The target is the bacterial protein uL22, a component of the large ribosomal subunit. The site is mostly helical, with a hydrophobic patch bordered by polar and charged side chains and a short stretch of loop.

Target sequence: MEAKAKFTYIRQSPRKLRLVVDLVRGKGVQEALDCLKFQRKVGAVDVSKLIRSAVANALQKGGARADRLFVKTIMVDQAAIMKRFMPRAKGSASSIQKKLSHMTVVLDERI

The binder is a 112-residue nanobody, starting from this sequence: EVQLVESGGGLVQAGGSLRLSCVASGITDSLKYMAWYRQPPGNERDWVATILNEYLFYADSVKGRFTVSRDNAKNTLYLQMNSLEPEDTATYYCWDHRRRIWGQGTLVTVSS

Here is the predicted structure of the unmutated complex.
Amino acid sequence: MEAKAKFTYIRQSPRKLRLVVDLVRGKGVQEALDCLKFQRKVGAVDVSKLIRSAVANALQKGGARADRLFVKTIMVDQAAIMKRFMPRAKGSASSIQKKLSHMTVVLDERI
Amino acid sequence: EVQLVESGGGLVQAGGSLRLSCVASGITDSLKYMAWYRQPPGNERDWVATILNEYLFYADSVKGRFTVSRDNAKNTLYLQMNSLEPEDTATYYCWDHRRRIWGQGTLVTVSS
Repeated sequence: MEAKAKFTYIRQSPRKLRLVVDLVRGKGVQEALDCLKFQRKVGAVDVSKLIRSAVANALQKGGARADRLFVKTIMVDQAAIMKRFMPRAKGSASSIQKKLSHMTVVLDERI
Repeated sequence: EVQLVESGGGLVQAGGSLRLSCVASGITDSLKYMAWYRQPPGNERDWVATILNEYLFYADSVKGRFTVSRDNAKNTLYLQMNSLEPEDTATYYCWDHRRRIWGQGTLVTVSS
């Protein structure tokens, strides 16, 4: 039984998020959440919320064994780049680009 | 022998509160992976809330109104239900994920 969740336009760069998702890929849901709890990286909160959303989706479908759920697939895609202008003291402005991310998780049930 | 026994159901007016209990016997670690389900009259069983070790999950329809908790010393799982609505009327069941056993259920009726 598969369950999915996707968060879009996360205000963290794909590179930073990928470091966090690699820690949890393939882990059971409890183990993944425990691991993320001790991470000091900002993206750990977003990944934890994503997994929790997918667990809730699995549980609402019925029949899912919560203790058997694991992170089957988790991936980070680059979303649209946010462009911002930062005023400078000499009357010029510069463009600041901030990468946004999409994250997708697929949970499945171990035998 | 493993048993789950629910109690605390009854008749309550809309806006009221109830606390359900689920006593687990014969289990030393059952309260790690527990859930509450409910079956409205004439409908299928719906998920309400789950404990996965220390992590709590709630259905959207009850989020913010219901709180699940446990007392390991008493081997008891609780469901605190606040701001009850007539749509919350159902038989509430305790579920053990690992052992795949249900309790017998306790009826909650919310009148308008």

Nothing here is measured: the structures and all effects on binding are computed predictions. Numbering runs sequentially along each chain rather than following an antibody scheme. Each variant is made from the best design so far, the incumbent.

## Variant 1: position 29

Changing aspartate 29 to serine makes the predicted interaction neither stronger nor weaker than the starting design's. This CDR1 position makes no lasting contact with the target as either residue, and the change is not kept.

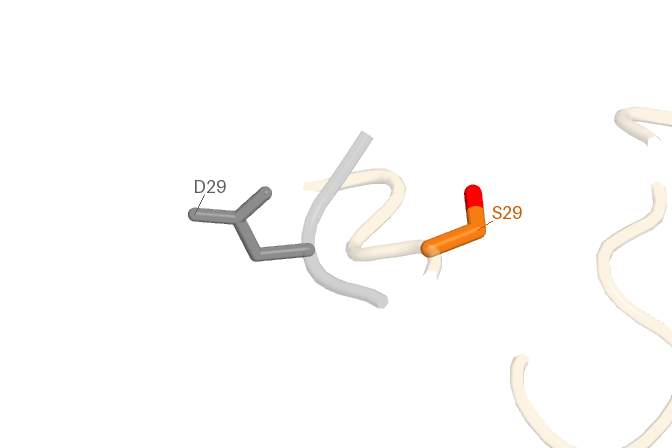
Aspartate 29 to serine, with the old binder laid onto the new pose, the old side chain gray and the new orange; target residues, blue in close-ups, are too distant to appear. These views use one predicted model apiece and draw its polar contacts as dashes; the description keeps to bonds found in a majority of the models.

## Variant 2: position 52

With leucine 52 to arginine, predicted binding is much worse. Leu52, in CDR2, rests against target Ala66 and Asp67. Arginine might seem a partner for that aspartate, but the variant cannot be placed reliably on the target. Presumably a long, charged side chain does not fit where the leucine does.

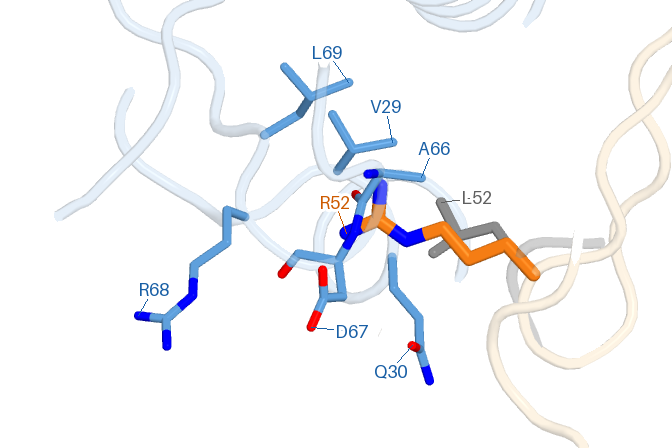
Leucine 52 to arginine, laid onto the earlier pose, near target Val29, Gln30, Ala66 and Asp67.

## Variant 3: position 57

Given phenylalanine 57 to histidine, modelled binding drops sharply. Phe57 of CDR2 lies against target Arg52, Val55 and Leu59, a largely nonpolar helical face. The variant has no dependable pose, but the smaller, more polar histidine ring probably covers that surface poorly.

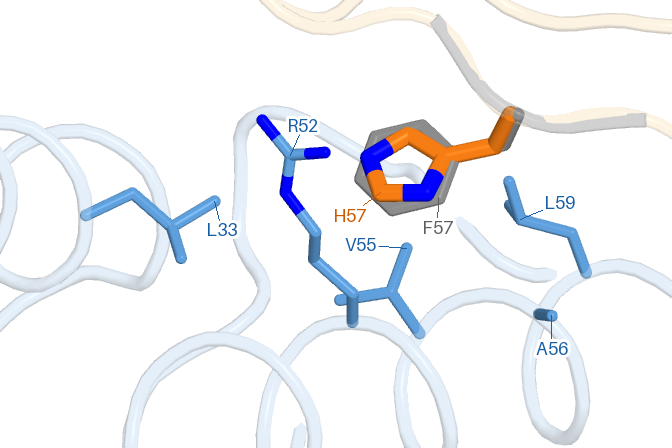
Phenylalanine 57 to histidine, with target Leu33, Arg52, Val55, Ala56 and Leu59.

## Variant 4: position 32

Carrying lysine 32 to aspartate, the binder is predicted to bind more strongly than the incumbent. Neither side chain at this CDR1 position steadily touches the target, but other binder contacts shift. Tyr33 trades its hydrogen bond with target Gln30 for packing and a backbone hydrogen bond at target Ala66, while binder Asn53 now hydrogen-bonds to that glutamine. The gain may come from this rearrangement or from less positive charge near a basic target. This variant becomes the incumbent.

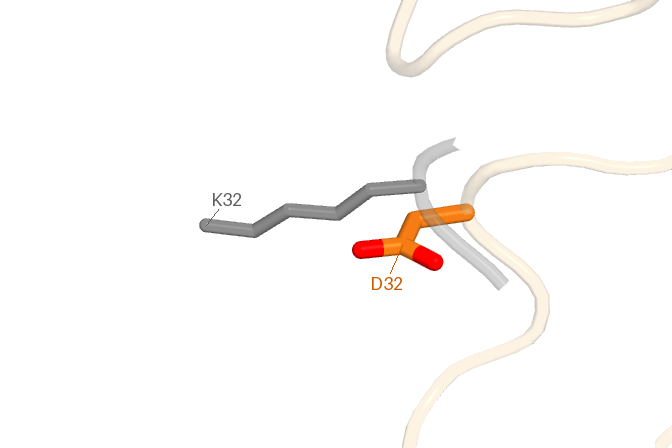
Lysine 32 to aspartate, with no target residue near enough to draw.

## Variant 5: positions 29, 53 and 54

After aspartate 29 to serine, asparagine 53 to glycine and glutamate 54 to glycine, the computed affinity is lower. CDR2 loses the hydrogen bond from Asn53 to target Gln30 and the salt bridge from Glu54 to target Lys37, and binder Tyr33 leaves target Ala66. The serine was harmless earlier, so suspicion falls on the adjacent glycines, which may also loosen the loop.

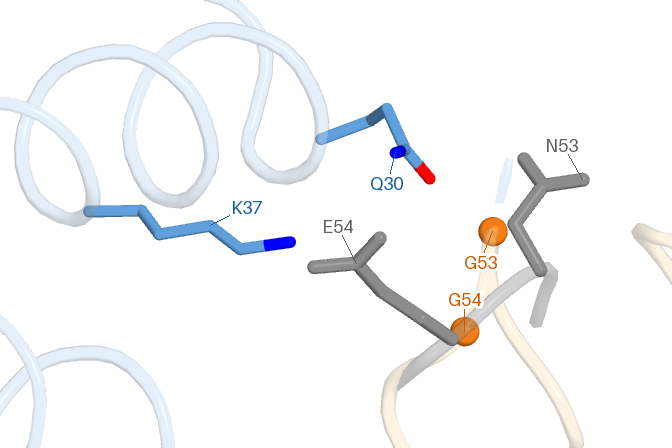
Asparagine 53 and glutamate 54 to glycine, with target Gln30 and Lys37.

## Variant 6: position 97

Relative to the incumbent, histidine 97 to glutamine makes the predicted interaction far weaker. His97, in CDR3, only grazes target Arg65, and glutamine merely brushes that residue and the next two. Meanwhile binder Tyr33 loses target Ala66, and framework Trp47 loses target Ala56. The cost seems to be indirect, since the contacts at position 97 hardly explain it.

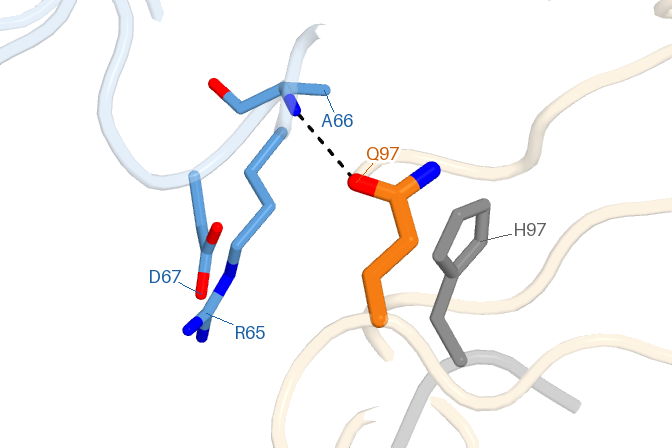
Histidine 97 to glutamine, with target Arg65, Ala66 and Asp67.

## Variant 7: positions 33 and 54

Tyrosine 33 to arginine, together with glutamate 54 to alanine, greatly worsens modelled binding. The new arginine forms a salt bridge with target Asp67 but lacks the tyrosine's packing and hydrogen bond at target Ala66. The alanine gives up the bridge to target Lys37. A new ion pair apparently cannot cover these losses, though neither change can be blamed alone.

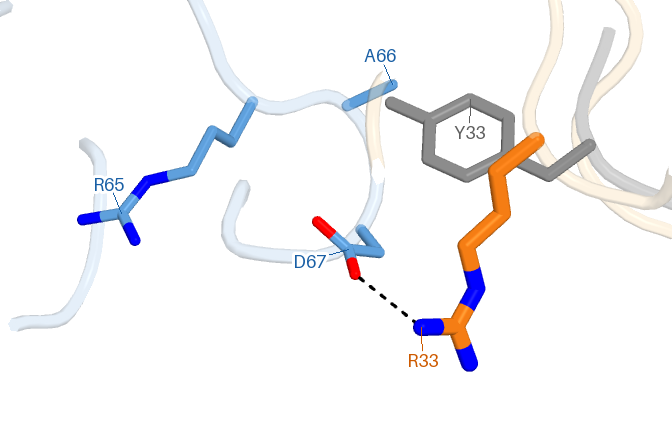
Tyrosine 33 to arginine, with target Arg65, Ala66 and Asp67.

## Variant 8: position 55

Given tyrosine 55 to alanine, predicted binding falls steeply. This CDR2 tyrosine sits against target Leu33, Asp34 and Arg52, and hydrogen-bonds to the aspartate's side chain and backbone. Alanine scarcely reaches the surface. Ring and hydrogen bonds disappear together, so this variant cannot say which matters more.

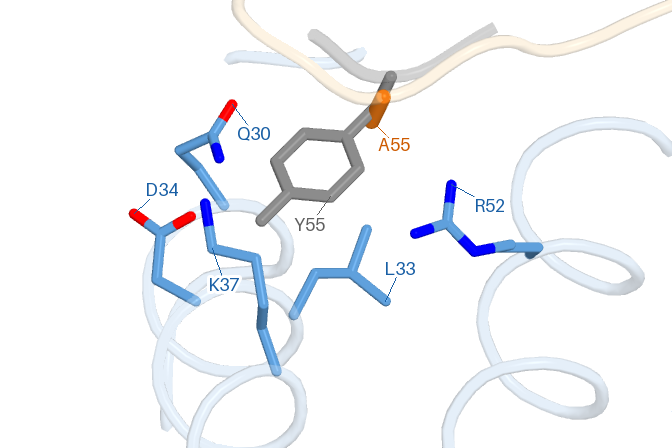
Tyrosine 55 to alanine, with target Leu33, Asp34, Lys37 and Arg52.

## Variant 9: positions 53, 97 and 99

Carrying asparagine 53 to glycine, histidine 97 to glutamine and arginine 99 to serine, the binder forms a stronger predicted interaction than the incumbent. Gln97 now hydrogen-bonds to the backbone of target Ala66 and Asp67, and through its own backbone to target Arg65. Gly53 largely releases target Gln30, which binder Tyr33 and Leu52 take up. Position 99, in CDR3, has no steady contact before or after.

The same glutamine was very costly alone, and the glycine was part of a weaker variant, so context matters. Perhaps the combination lets the loops settle where glutamine can reach the target backbone. All three changes are carried forward.

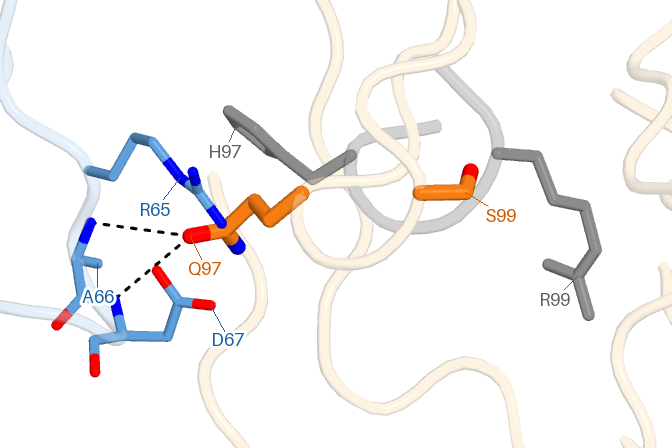
Histidine 97 to glutamine and arginine 99 to serine, with target Arg65, Ala66 and Asp67.

## Variant 10: positions 53 and 98

After glycine 53 to methionine and arginine 98 to tyrosine, the expected affinity is far lower. Methionine adds packing against target Gln30, while in CDR3 the tyrosine loses the arginine's glancing contacts with target Arg65 and Asp67. These modest differences do not account for so large a fall.

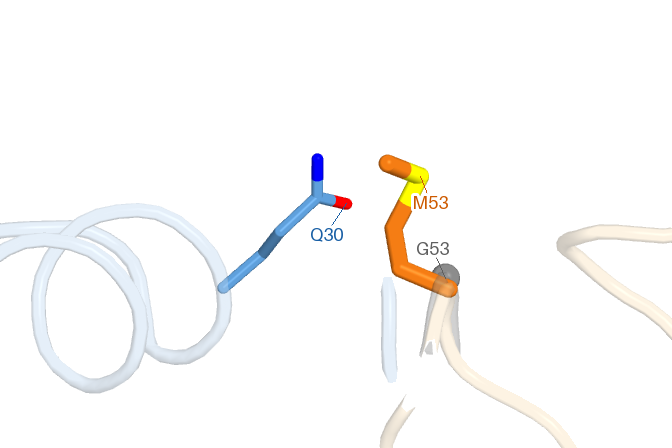
Glycine 53 to methionine, beside target Gln30.

## Variant 11: positions 52, 57 and 100

Together, leucine 52 to glycine, phenylalanine 57 to tyrosine and arginine 100 to leucine make the modelled interaction far weaker. No trustworthy pose emerges, so only the old contacts guide us. Glycine removes a side chain lying on target Gln30, Ala66 and Asp67, tyrosine brings a hydroxyl to the hydrophobic patch, and leucine replaces a CDR3 contact with target Arg65. Any of these could contribute.

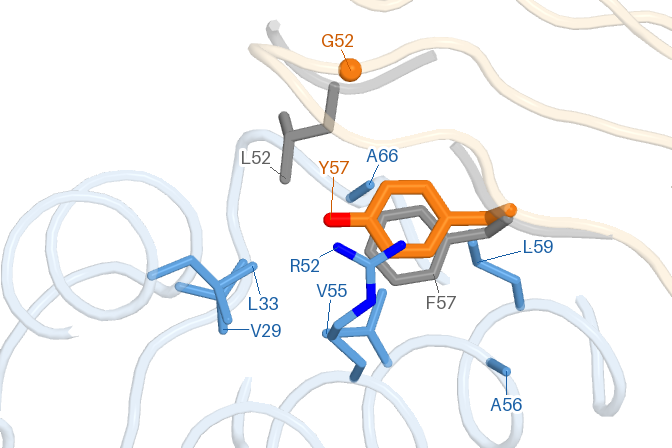
Leucine 52 to glycine and phenylalanine 57 to tyrosine, laid onto the earlier pose, near target Val29, Val55, Leu59 and Ala66.

## Variant 12: position 30

With serine 30 to glycine, predicted binding holds steady. This CDR1 position makes no lasting contact either way. Binder Tyr55 picks up packing against target Asp34 without evident benefit, and the incumbent stays.

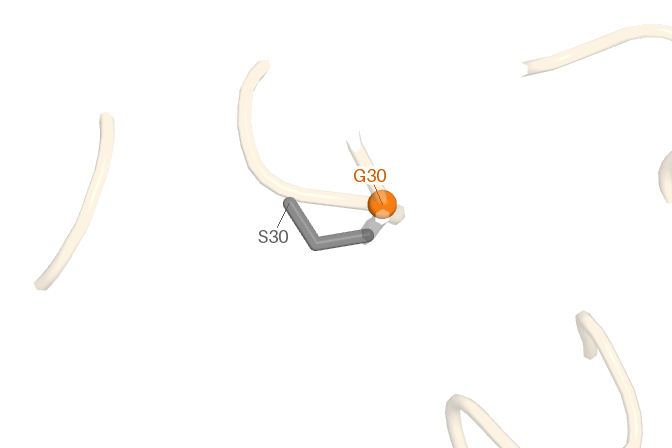
Serine 30 to glycine, with no target residue close enough to show.

## Variant 13: positions 50 and 59

Given threonine 50 to aspartate and alanine 59 to arginine, both in CDR2, computed binding drops heavily. Binder residue 50 still contacts target Leu59, and binder residue 59 still only skims target Gln60, but the binder's Gln97 loses its bond to the backbone of target Asp67. A carboxylate against leucine is a plausible penalty, although the arginine may share the blame.

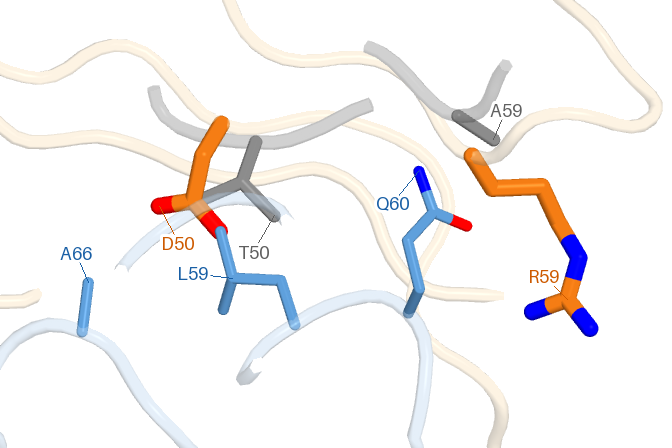
Threonine 50 to aspartate and alanine 59 to arginine, with target Leu59, Gln60 and Ala66.

## Variant 14: positions 30 and 100

Carrying serine 30 to glycine and arginine 100 to glutamate, the binder is expected to hold the target more tightly than the incumbent does. Binder Arg100 lay against target Arg65, positive beside positive. Glutamate keeps the packing and forms salt bridges with target Arg65 and Arg68. Since the glycine alone made no difference, the credit most likely belongs to turning repulsion into attraction. Both changes enter the incumbent.

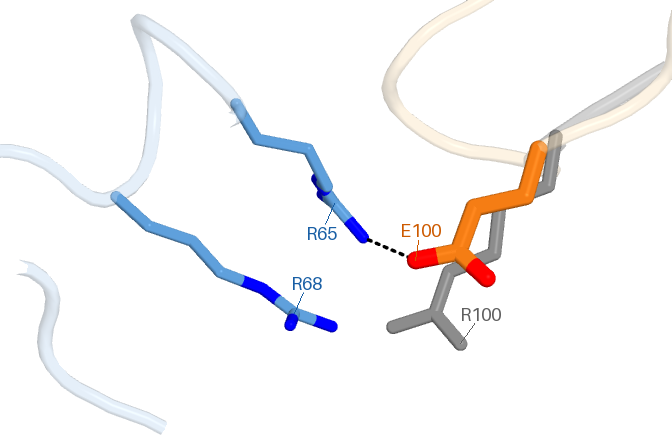
Arginine 100 to glutamate, with target Arg65 and Arg68.

## Variant 15: position 55

After tyrosine 55 to phenylalanine, the predicted affinity is about the same. The hydrogen bonds to target Leu33 and Asp34 vanish, but the ring lies against both residues. Set beside the alanine result, this suggests that the ring matters much more than the hydroxyl. The incumbent keeps its tyrosine.

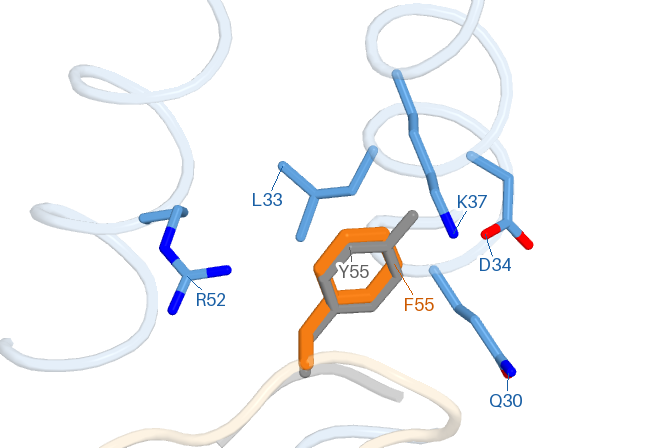
Tyrosine 55 to phenylalanine, with target Leu33, Asp34, Lys37 and Arg52.

## Variant 16: positions 55 and 56

Relative to the incumbent, tyrosine 55 to phenylalanine plus leucine 56 to glycine makes the computed interaction far weaker. Phenylalanine alone was tolerated, which points to the glycine. The hydrogen bond from the Leu56 backbone to target Arg52 is lost, and binder Leu52 and Gln97 lose contacts with target Asp67. Glycine could make the same backbone bond, so leucine probably helps hold CDR2 in shape.

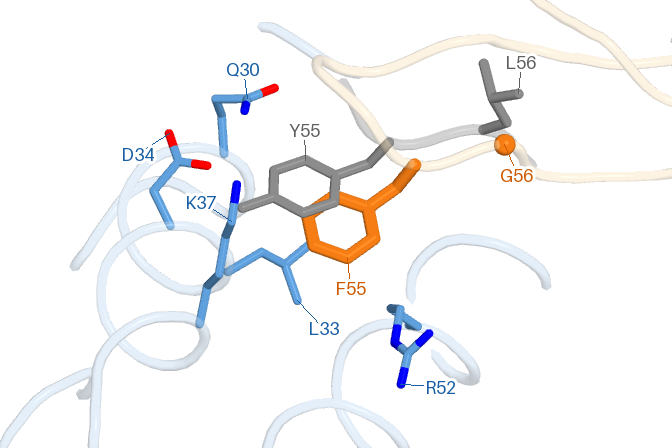
Tyrosine 55 to phenylalanine and leucine 56 to glycine, with target Leu33, Asp34 and Arg52.

## Variant 17: position 33

Tyrosine 33 to valine worsens predicted binding. The tyrosine hydrogen-bonds to target Gln30 and lies against both it and target Asp67, whereas valine only brushes target Ala66 and Asp67. Binder Leu56 also loses its bond to target Arg52. Valine appears too short to span this part of the site.

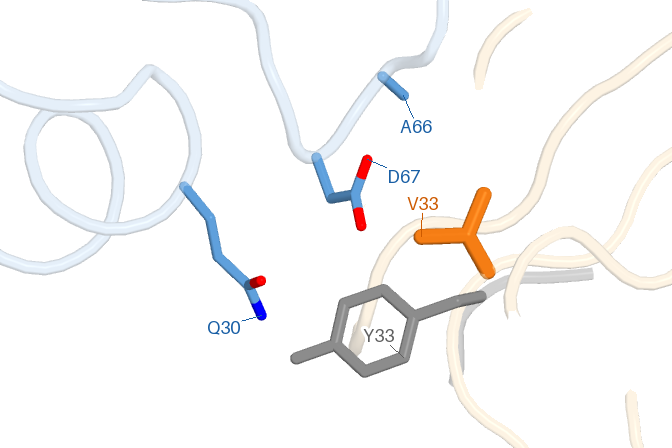
Tyrosine 33 to valine, with target Gln30, Ala66 and Asp67.

## Variant 18: position 54

Given glutamate 54 to glycine, modelled binding stays level. The glutamate pairs with target Lys37 but also sits near the negative charge of target Asp34, so removing it may cancel an attraction and a repulsion together. Binder Tyr55 takes over packing against the lysine. The change is not kept.

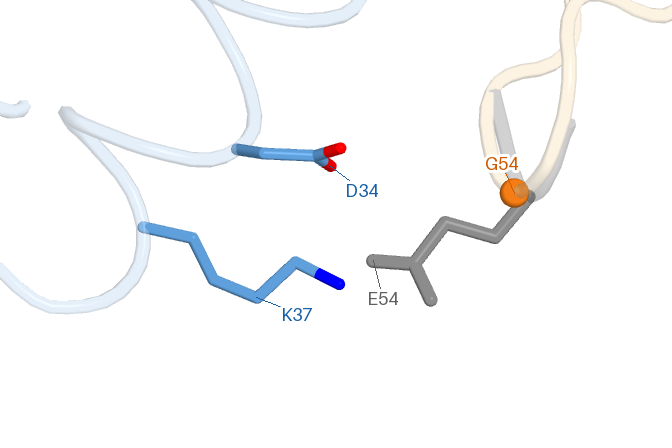
Glutamate 54 to glycine, with target Asp34 and Lys37.

## Variant 19: positions 50 and 55

Carrying threonine 50 to tyrosine and tyrosine 55 to histidine, the binder forms a far weaker predicted interaction than the incumbent. Tyr50 keeps contact with target Leu59 and reaches target Ala66, but binder Phe57 comes off that leucine. His55 still touches target Leu33 and bonds to target Asp34, though the bonds to their backbone are gone. Crowding at position 50 or a more polar ring at 55 could be responsible.

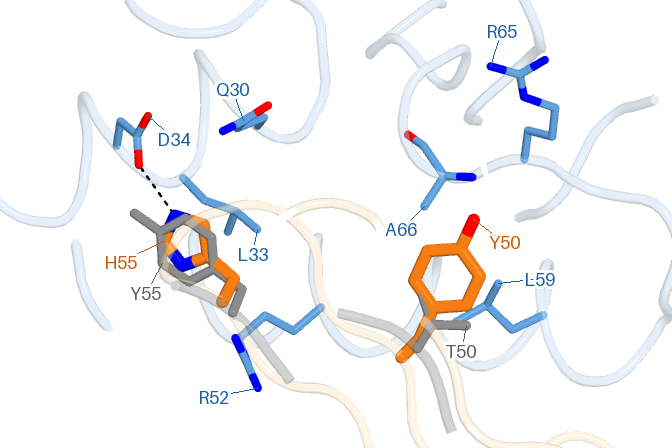
Threonine 50 to tyrosine and tyrosine 55 to histidine, with target Leu33, Asp34, Leu59 and Ala66.

## The final design and what the target wants

The best design is variant 14, predicted to bind far better than the start, with a confidently modelled interface. It carries serine 30 to glycine, lysine 32 to aspartate, asparagine 53 to glycine, histidine 97 to glutamine, arginine 99 to serine and arginine 100 to glutamate.

Final sequence: EVQLVESGGGLVQAGGSLRLSCVASGITDGLDYMAWYRQPPGNERDWVATILGEYLFYADSVKGRFTVSRDNAKNTLYLQMNSLEPEDTATYYCWDQRSEIWGQGTLVTVSS

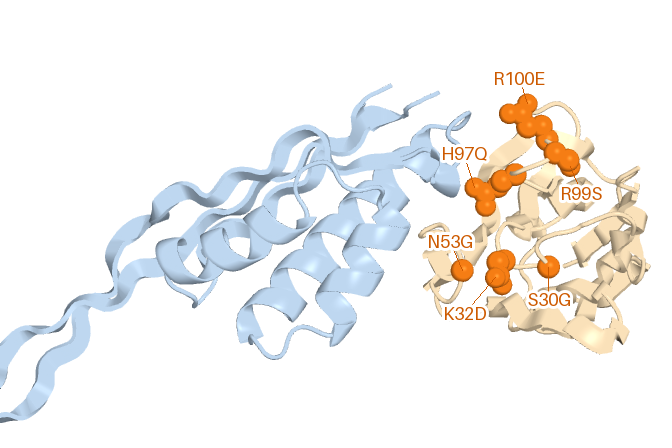
The final complex, with the target pale blue, the binder pale orange and side chains that differ from the start as orange spheres.

The predictions favor a hydrophobic core supplied by CDR2: Phe57 on target Val55 and Leu59, Leu52 against target Ala66 and Asp67, and tyrosine or phenylalanine at binder position 55 over target Leu33. The binder's Trp47 and compact Thr50 add packing on target Leu59, its Leu56 seems to support the loop, and its Tyr33 spans target Gln30 and Asp67.

At the rim, they favor less positive charge on the binder, with Glu100 facing target Arg65 and Arg68, and aspartate at binder position 32. Glutamine at 97 can engage the target backbone, but is favored here only in company with binder Gly53 and Ser99. Binder positions 29, 30 and 54 each tolerate a smaller residue.

They argue against arginine at binder position 52, histidine at 57, glycine at 56 and removing the rings at 33 or 55. Charge or bulk at 50 is also suspect, although each was tried only alongside another change.